# Reading a minibinder interface on an XRE-family protein

The surface covered by this binder is a patch of aromatic and aliphatic side chains on neighbouring helices, bordered by charged residues and an N-terminal arm. It belongs to a putative plasmid maintenance system antidote protein of the XRE family, from Thiocapsa, and the sequence may represent just one domain. Both the structures and the effects of each edit are computer predictions, not measurements.

Target sequence: MPIRDIAPVHPGEHLSEFLNELGIDPERAAADLRIPARRLDAVLAGAQGISADMALRLGRYFGTTPAFWMSLQSKYDLEQASDALSDEMNRIARVG

Starting binder, 64 residues in four helices: MSEKEMKETIARIALRMLKRRFDDEVFEKIEEIVKKSGDPLAKAQAFFTDDEIPEEVIKKVENQ

Predicted starting complex, target first:
């Protein structure tokens, strides 16, 4: 298996890592991103995902693409759903 | 922190995220590709995909 077996990582954990390594506290980040602090805190806590709006703001702020952030959310969503739906997926026949 | 230092830090974080996603042998190939790139942050971002087959991901990114 080429991918290490780890639990799904919420995009907020990755965002927290960015802020910590860059020395940016959450209140400053929220102001710079022009969003309410509670909205950023929800993402950092894993209570809310990264919307397209947030991905655009984060891309501008960190100099990444917005797609980078959307991919982290997409991967998390697929991993969460896959864990929850594994038996049901086996019941869906390939079209044809 | 300078703009250059910030971009280098972000690229390093992205590489660390990739190290957690792939086994050591695959990650060594990814790291080589990224660090030899003229734009390491941009190249590292290309590895963030839902694909689970690392050989295909590496091939796709090398063809970019």
């Amino acid at each position: 298996m080429p991918i290490r077996d780890i639990a799904p990582v919420h995009p907020g954990e990755h965002l927290s890592e960015f802020l910590n390594e860059l020395g940016i506290d959450p209140e400053r980040a929220a102001a710079d991103l022009r969003i309410p602090a509670r909205r950023l805190d929800a993402v950092l806590a894993g209570a809310q995902g990264i919307s397209a709006d947030m991905a655009l703001r984060l891309g501008r702020y960190f100099g990444t693409t917005p797609a980078f952030w959307m991919s982290l959310q997409s991967k998390y969503d697929l991993e969460q759903a896959s864990d929850a739906l594994s038996d049901e997926m086996n019941r869906i026949a390939r079209v044809g | 922190m300078s703009e250059k230092e910030m971009k280098e830090t972000i690229a390093r974080i992205a590489l660390r995220m990739l190290k957690r996603r792939f086994d050591d042998e695959v990650f060594e190939k990814i790291e080589e590709i990224v660090k030899k790139s003229g734009d390491p942050l941009a190249k590292a971002q290309a590895f963030f995909t839902d694909d689970e087959i690392p050989e295909e991901v590496i091939k796709k990114v090398e063809n970019q």

Each step applies several edits to the best binder so far, the incumbent, and is compared with it. Edits always refer to binder positions.

## The first helix and the loop after it

What happens with R16->E, F22->M and D50->S?

Predicted binding is sharply reduced, and no reliable pose emerges. In the starting binder, R16 on helix 1 forms salt bridges with target E17 and E21, so a glutamate there would probably be repelled. The two loop edits alter F22, which rests on target I3, and D50, which lies against target L78. Their contributions cannot be separated.

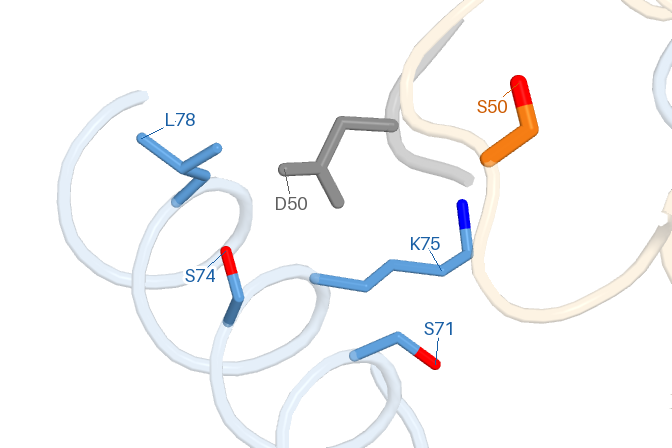
D50->S overlaid on the earlier pose near target S71, S74, K75 and L78, with the old side chain gray, the new one orange and target residues blue. Dashes in these pictures mark polar contacts in a single prediction; the discussion ignores those that don't recur across predictions.

How does the binder fare with M1->Y, I13->N, F22->E and F48->K?

It ranks far worse and has no dependable placement. M1 only grazes the target, but I13 lies across target E17, F18 and E21, and F48 on helix 3 covers target F68 and L72. With F22, that makes three hydrophobic contact residues turned polar or charged, a likely reason for the drop.

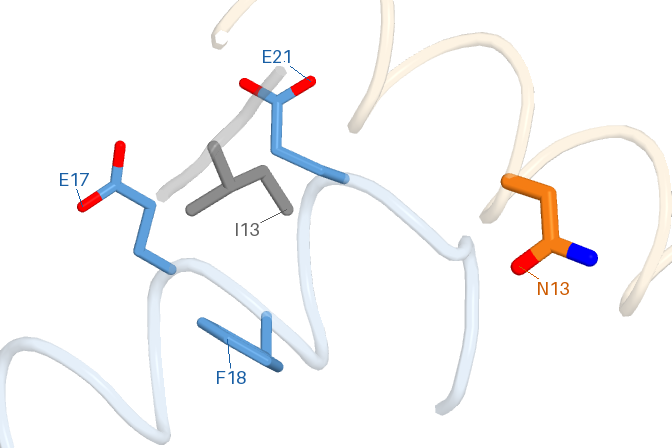
I13->N overlaid on the earlier pose beside target E17, F18 and E21.

What follows from R21->P, L41->A, F48->Y and P54->I?

These edits are expected to reduce affinity greatly, and the pose becomes uncertain. Binder R21 makes a backbone hydrogen bond with the backbone of target R4. Proline lacks an amide hydrogen and restricts the chain, so it may disturb that pairing. Still, the edits at F48, at L41 near target G63 and at P54 against target P2 cannot be judged individually.

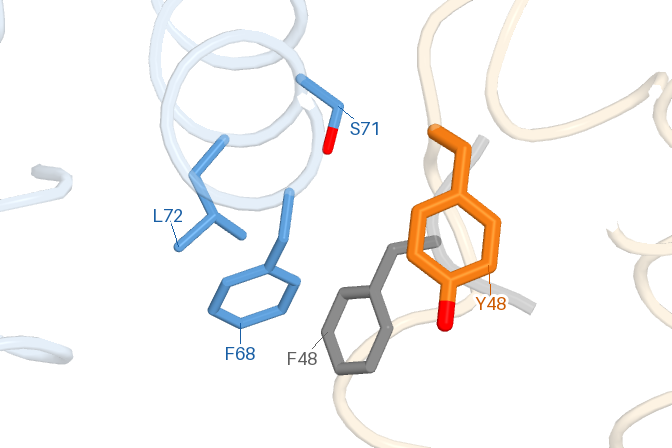
F48->Y beside target F68, S71 and L72.

Where do I10->K, R16->T and R21->F leave the design?

It ranks far below the incumbent, with no trustworthy pose. I10 nestles among target F18, L22 and F62, where burying a lysine's charge should be costly. Threonine at 16 cannot replace the salt bridges, and phenylalanine at 21 brings a bulky ring near target K75 and E79.

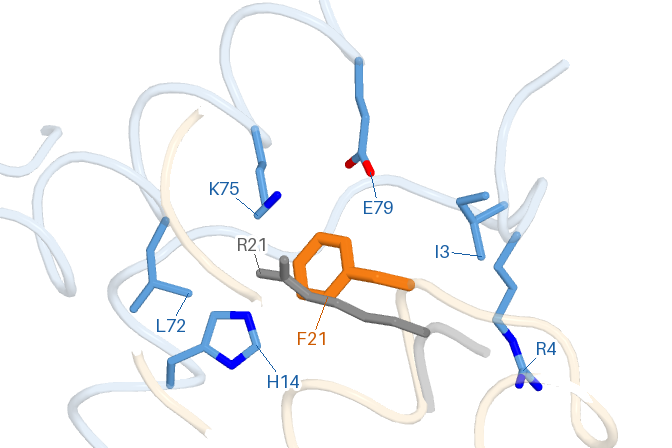
R21->F near target I3, R4, H14, L72, K75 and E79.

## The aromatic patch and its margins

What is the effect of A14->I, F48->Y and E55->Q?

Predicted binding is improved. A14 on helix 1 had no lasting contact, whereas isoleucine reaches target F18 and F68, plausibly filling a hydrophobic gap. Y48 still covers target F68 and L72 and adds packing and a backbone hydrogen bond with target K75. Q55 stays clear of the target.

Nearby, binder R21 gains a salt bridge with target E79, while D50 and P54 lose their contacts. F48->Y also appeared in the third step, so its companions evidently matter. All three edits are carried forward.

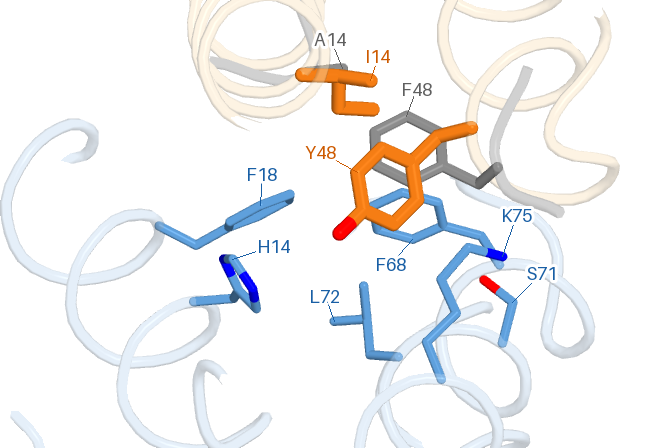
F48->Y and A14->I among target H14, F18, F68, S71, L72 and K75.

How do R21->E, F22->Y, A42->L and K43->M compare with that incumbent?

The variant ranks better. Position 21 lies between opposite charges: arginine paired with target E79 but sat near target K75, while glutamate pairs with K75 and sits near E79. The backbone bond to target R4 survives. Y22 retains the packing on target I3 and its own backbone bond to R4, and binder I58 now meets I3 too.

On helix 3, L42 just brushes target T65, M43 makes no lasting contact, and the backbone bond of Y48 moves to target S71. The charge reversal may help, but no edit is isolated. All four enter the incumbent.

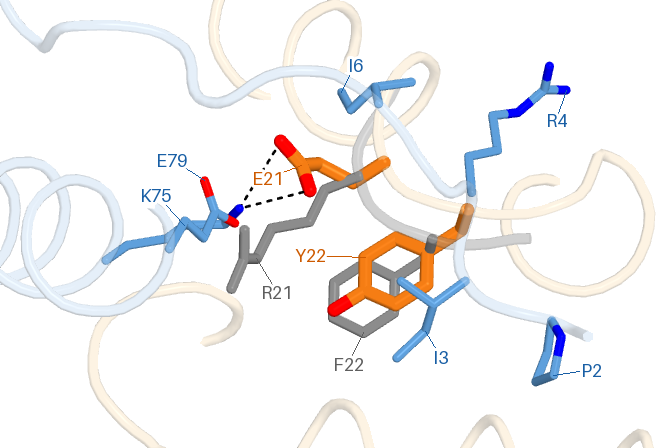
R21->E and F22->Y beside target P2, I3, R4, I6, K75 and E79.

What do M6->R, I53->L and P54->L do?

Predicted binding is essentially unchanged, so the incumbent stays. Early in helix 1, position 6 trades packing on target L22 for a hydrogen bond to the backbone of target F62, and binder M1 settles against L22. This edge seems to accept either chemistry. Positions 53 and 54 on helix 4 make no persistent contact before or after.

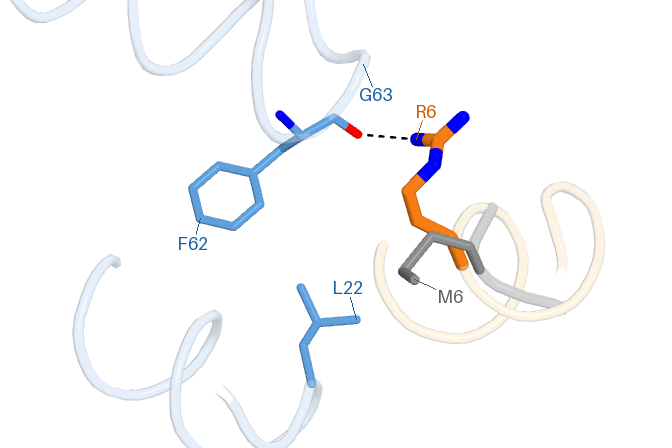
M6->R near target L22, F62 and G63.

## The third helix and its neighbours

What comes of I13->P, R20->A, Q45->E and Y48->E?

The design ranks much worse, and the binder shifts on the target. Q45 had packed on target T64 and F68 and hydrogen bonded to target T65, but E45 keeps none of this. E48 leaves the hydrophobic patch for target T65 and A67, perhaps because a carboxylate is poorly suited to burial. A20 loses the salt bridge to target E17, and proline at 13 probably strains helix 1.

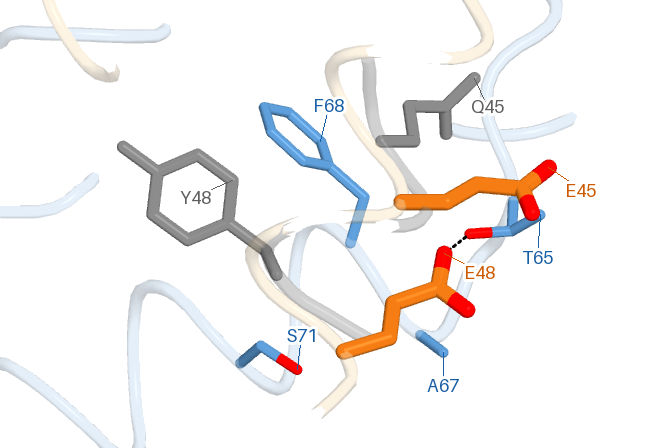
Y48->E and Q45->E near target T65, A67, F68 and S71, with the old binder overlaid on the new pose.

How does the model respond to I14->S, R20->H, D24->N and Y48->F?

It predicts much weaker binding and cannot place the binder reliably. Serine removes the hydrophobic bulk at 14. Histidine and asparagine are poor substitutes in the salt bridges from R20 to target E17 and from D24, on helix 2, to target R4. Phenylalanine at 48 supported a pose in the starting binder, so the other edits are likelier causes.

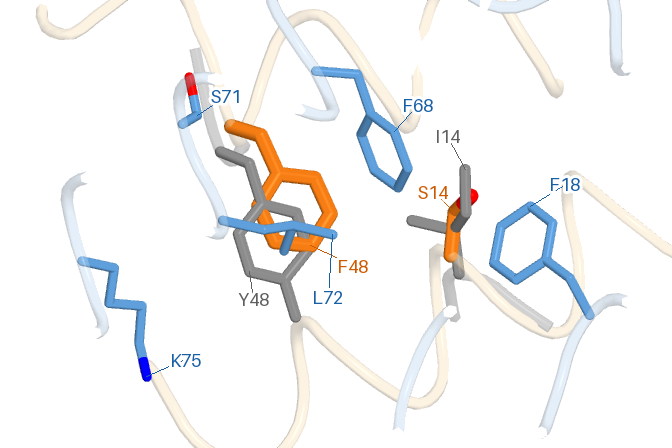
Y48->F and I14->S beside target F18, F68, S71, L72 and K75.

What results from K19->E, Q45->Y and Y48->L?

Expected affinity falls steeply, with no convincing pose. K19 only skims target R4. On helix 3, tyrosine may be too large for the hydrogen-bonding site of Q45 at target T65, and leucine offers less surface than Y48 to target F68, L72 and K75.

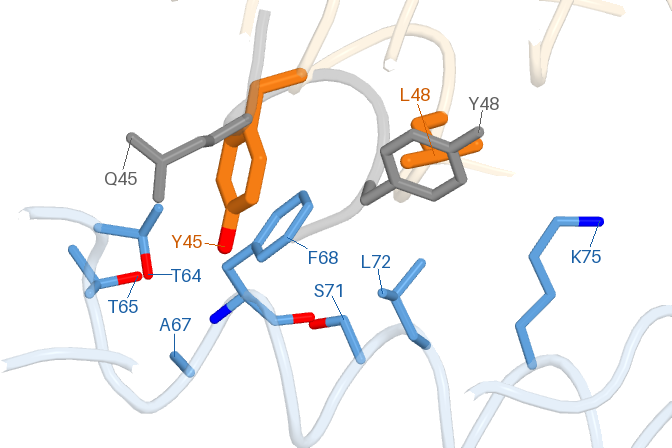
Q45->Y and Y48->L near target T64, T65, A67, F68, S71, L72 and K75.

Where does a variant with I14->V, M17->W, L41->M and Y48->F rank?

It ranks far worse. M17 on helix 1 lay against target H14, F68 and L72. Tryptophan adds target F18 and a hydrogen bond to target E17 but gives up L72. Both V14 and F48 lose target F68, while M41 remains peripheral. Binder Y22 and D24 also lose their hold on the target's arm. The large indole may displace its neighbours, so extra contacts at one position need not mean a better fit.

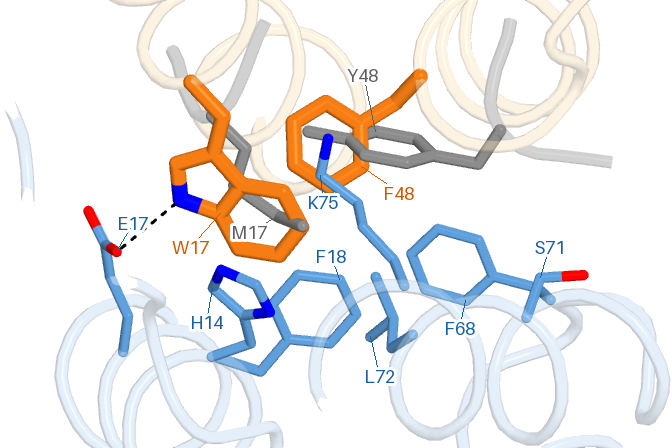
M17->W and Y48->F among target H14, E17, F18, F68, S71, L72 and K75.

What changes with E21->W, Y48->D and T49->Y?

Predicted binding is greatly reduced. W21 lies against target K75, without the salt bridge or the backbone bond to target R4. D48 retains only target F68, and Y49 exchanges packing on target A67 and F68 for glancing contacts. Binder I14 and Y22 lose contacts too, suggesting that both the patch and the arm are less well held.

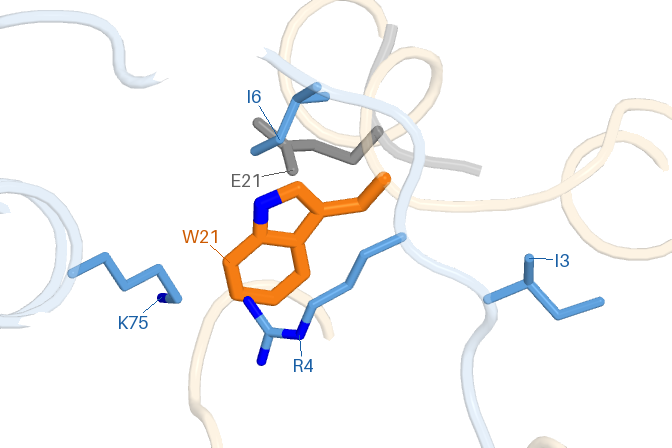
E21->W beside target I3, R4, I6 and K75.

## Along the first helix toward the target's arm

What is predicted for M6->F, I13->V, R20->L and L41->E?

The edits are expected to reduce affinity substantially. F6 adds target F62 to its contact with target L22, V13 keeps the same partners as isoleucine, and E41 stays at the fringe. The clearest loss is the salt bridge from R20 to target E17, and binder Y22 and I58 also come away from target I3. These losses may contribute, though the contacts do not fully explain so large a drop.

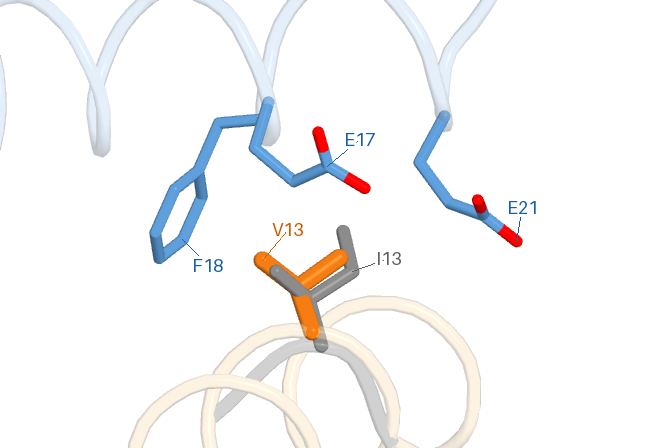
I13->V against target E17, F18 and E21.

How do I14->T, Y22->I, D24->K and L42->A turn out?

The variant ranks much worse and lacks a reliable pose. Lysine at 24 would face target R4 with a like charge, replacing a salt bridge. Threonine brings a hydroxyl toward target F18 and F68, and isoleucine removes the ring beside target I3. L42->A merely restores the starting residue.

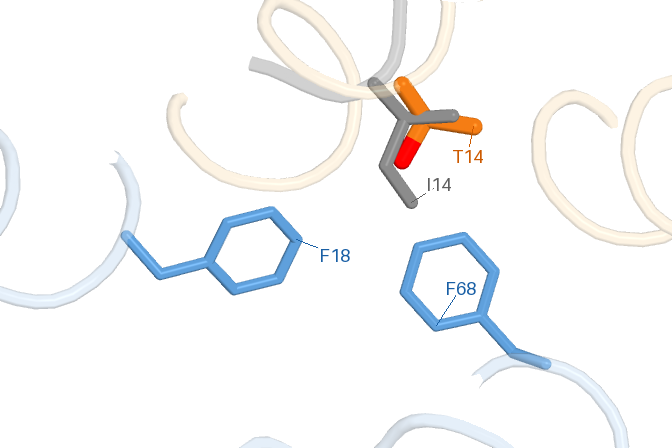
I14->T beside target F18 and F68.

What do R16->N, Y22->F, D24->Q and T49->Y bring?

Predicted binding is reduced. The neutral amides at 16 and 24 give up the salt bridges to target E17, E21 and R4. F22 moves to target M1, losing target I3 and R4. Y49 keeps target A67 and F68 and adds a hydrogen bond to target T65, which apparently does not offset the losses.

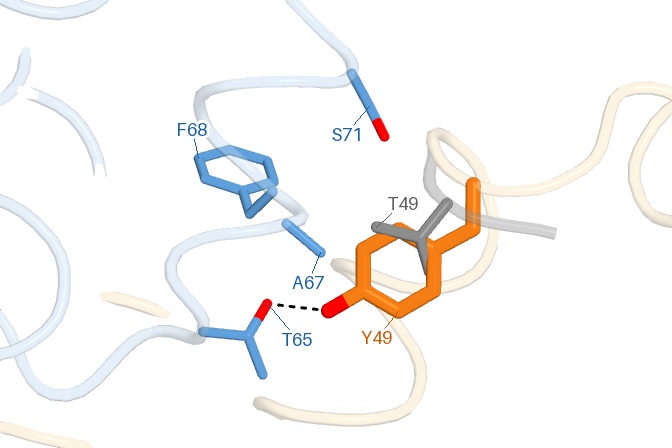
T49->Y near target T65, A67, F68 and S71.

What is the outcome of I10->T, M17->S, R20->M and E21->R?

The design falls far down the ranking. T10 keeps target F18 but loses target L22 and F62. S17 hydrogen bonds to target H14 but no longer covers target F68 and L72, and M20 cannot form a salt bridge with target E17. R21 regains the pairing with target E79 seen in an earlier incumbent, so the thinner packing and the lost R20 bridge seem the likelier causes.

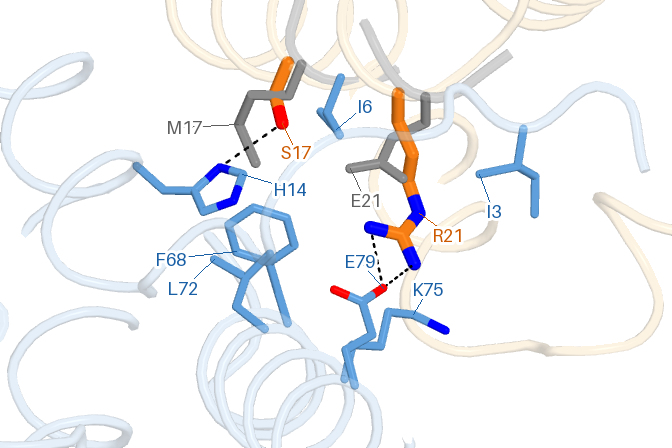
E21->R and M17->S near target I3, I6, H14, F68, L72, K75 and E79.

How does the binder do with M17->L, Y22->L and Y48->H?

Predicted binding is much weaker, and the pose moves. L17 keeps target H14 and L72 but misses target F68, while L22 and H48 on the binder have no lasting contacts. Binder A44 and F47 meet the target instead, as I10, D24 and Q45 lose partners. Shape seems to matter here as well as hydrophobicity.

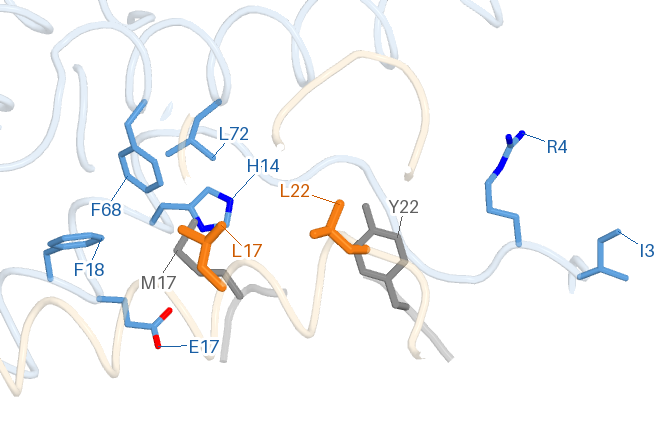
M17->L and Y22->L near target I3, R4, H14, E17, F18, F68 and L72.

What happens with I14->S, R16->Q, D23->M and L41->F?

The variant ranks far worse, with no dependable pose. Serine again removes bulk beside target F18 and F68, and glutamine removes the charge facing target E17 and E21. D23 rests on target P2 and pairs with its backbone, an arrangement that methionine might disturb. F41 adds bulk near target G63. No single cause can be picked out.

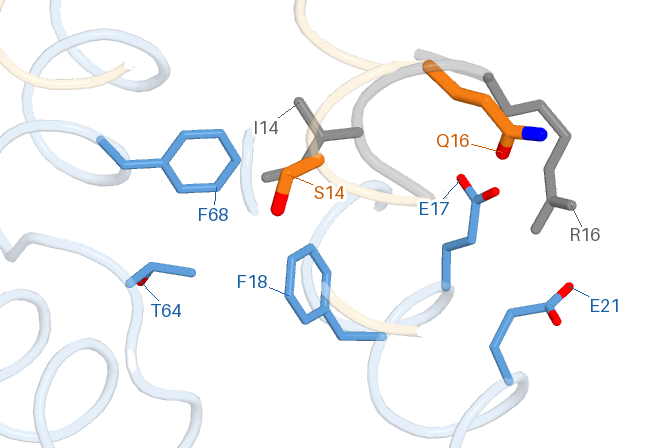
I14->S and R16->Q near target E17, F18, E21, T64 and F68.

## What this target wants from a binder

The best design comes from the sixth step and carries A14->I, R21->E, F22->Y, A42->L, K43->M, F48->Y and E55->Q. It ranks far above the starting binder, and its interface is predicted with confidence.

Final binder: MSEKEMKETIARIILRMLKREYDDEVFEKIEEIVKKSGDPLLMAQAFYTDDEIPQEVIKKVENQ

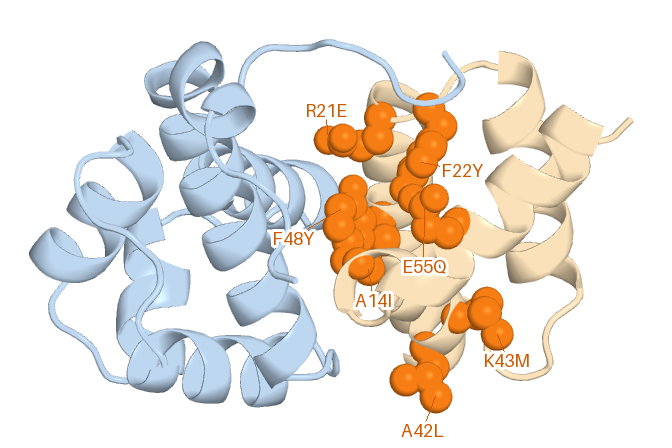
The final complex, with the target pale blue, the binder pale orange and side chains that differ from the start shown as orange spheres.

The predictions favor a closely fitted hydrophobic centre, with binder I10, I13, I14 and M17 covering the patch around target F18, F68 and L72. From helix 3, they favor an aromatic ring at 48, tyrosine in the best design, and glutamine at 45 to hydrogen bond with target T65.

Around that centre, they favor complementary charges: binder R16 and R20 facing target E17, with R16 also reaching target E21, and binder D24 facing target R4. Binder position 21 finds a partner with either charge, and the best design pairs glutamate with target K75. Binder residues 21 to 23 hold the target's arm through backbone hydrogen bonds, with an aromatic ring at 22 on target I3. Binder positions 6, 53 and 54 appear more tolerant.

The predictions disfavor small or polar replacements in the hydrophobic centre, tryptophan at 17, proline in helix 1, and removal or reversal of the charges at 16, 20 and 24. Because every edit came with others, these preferences are inferred from combinations rather than established one position at a time.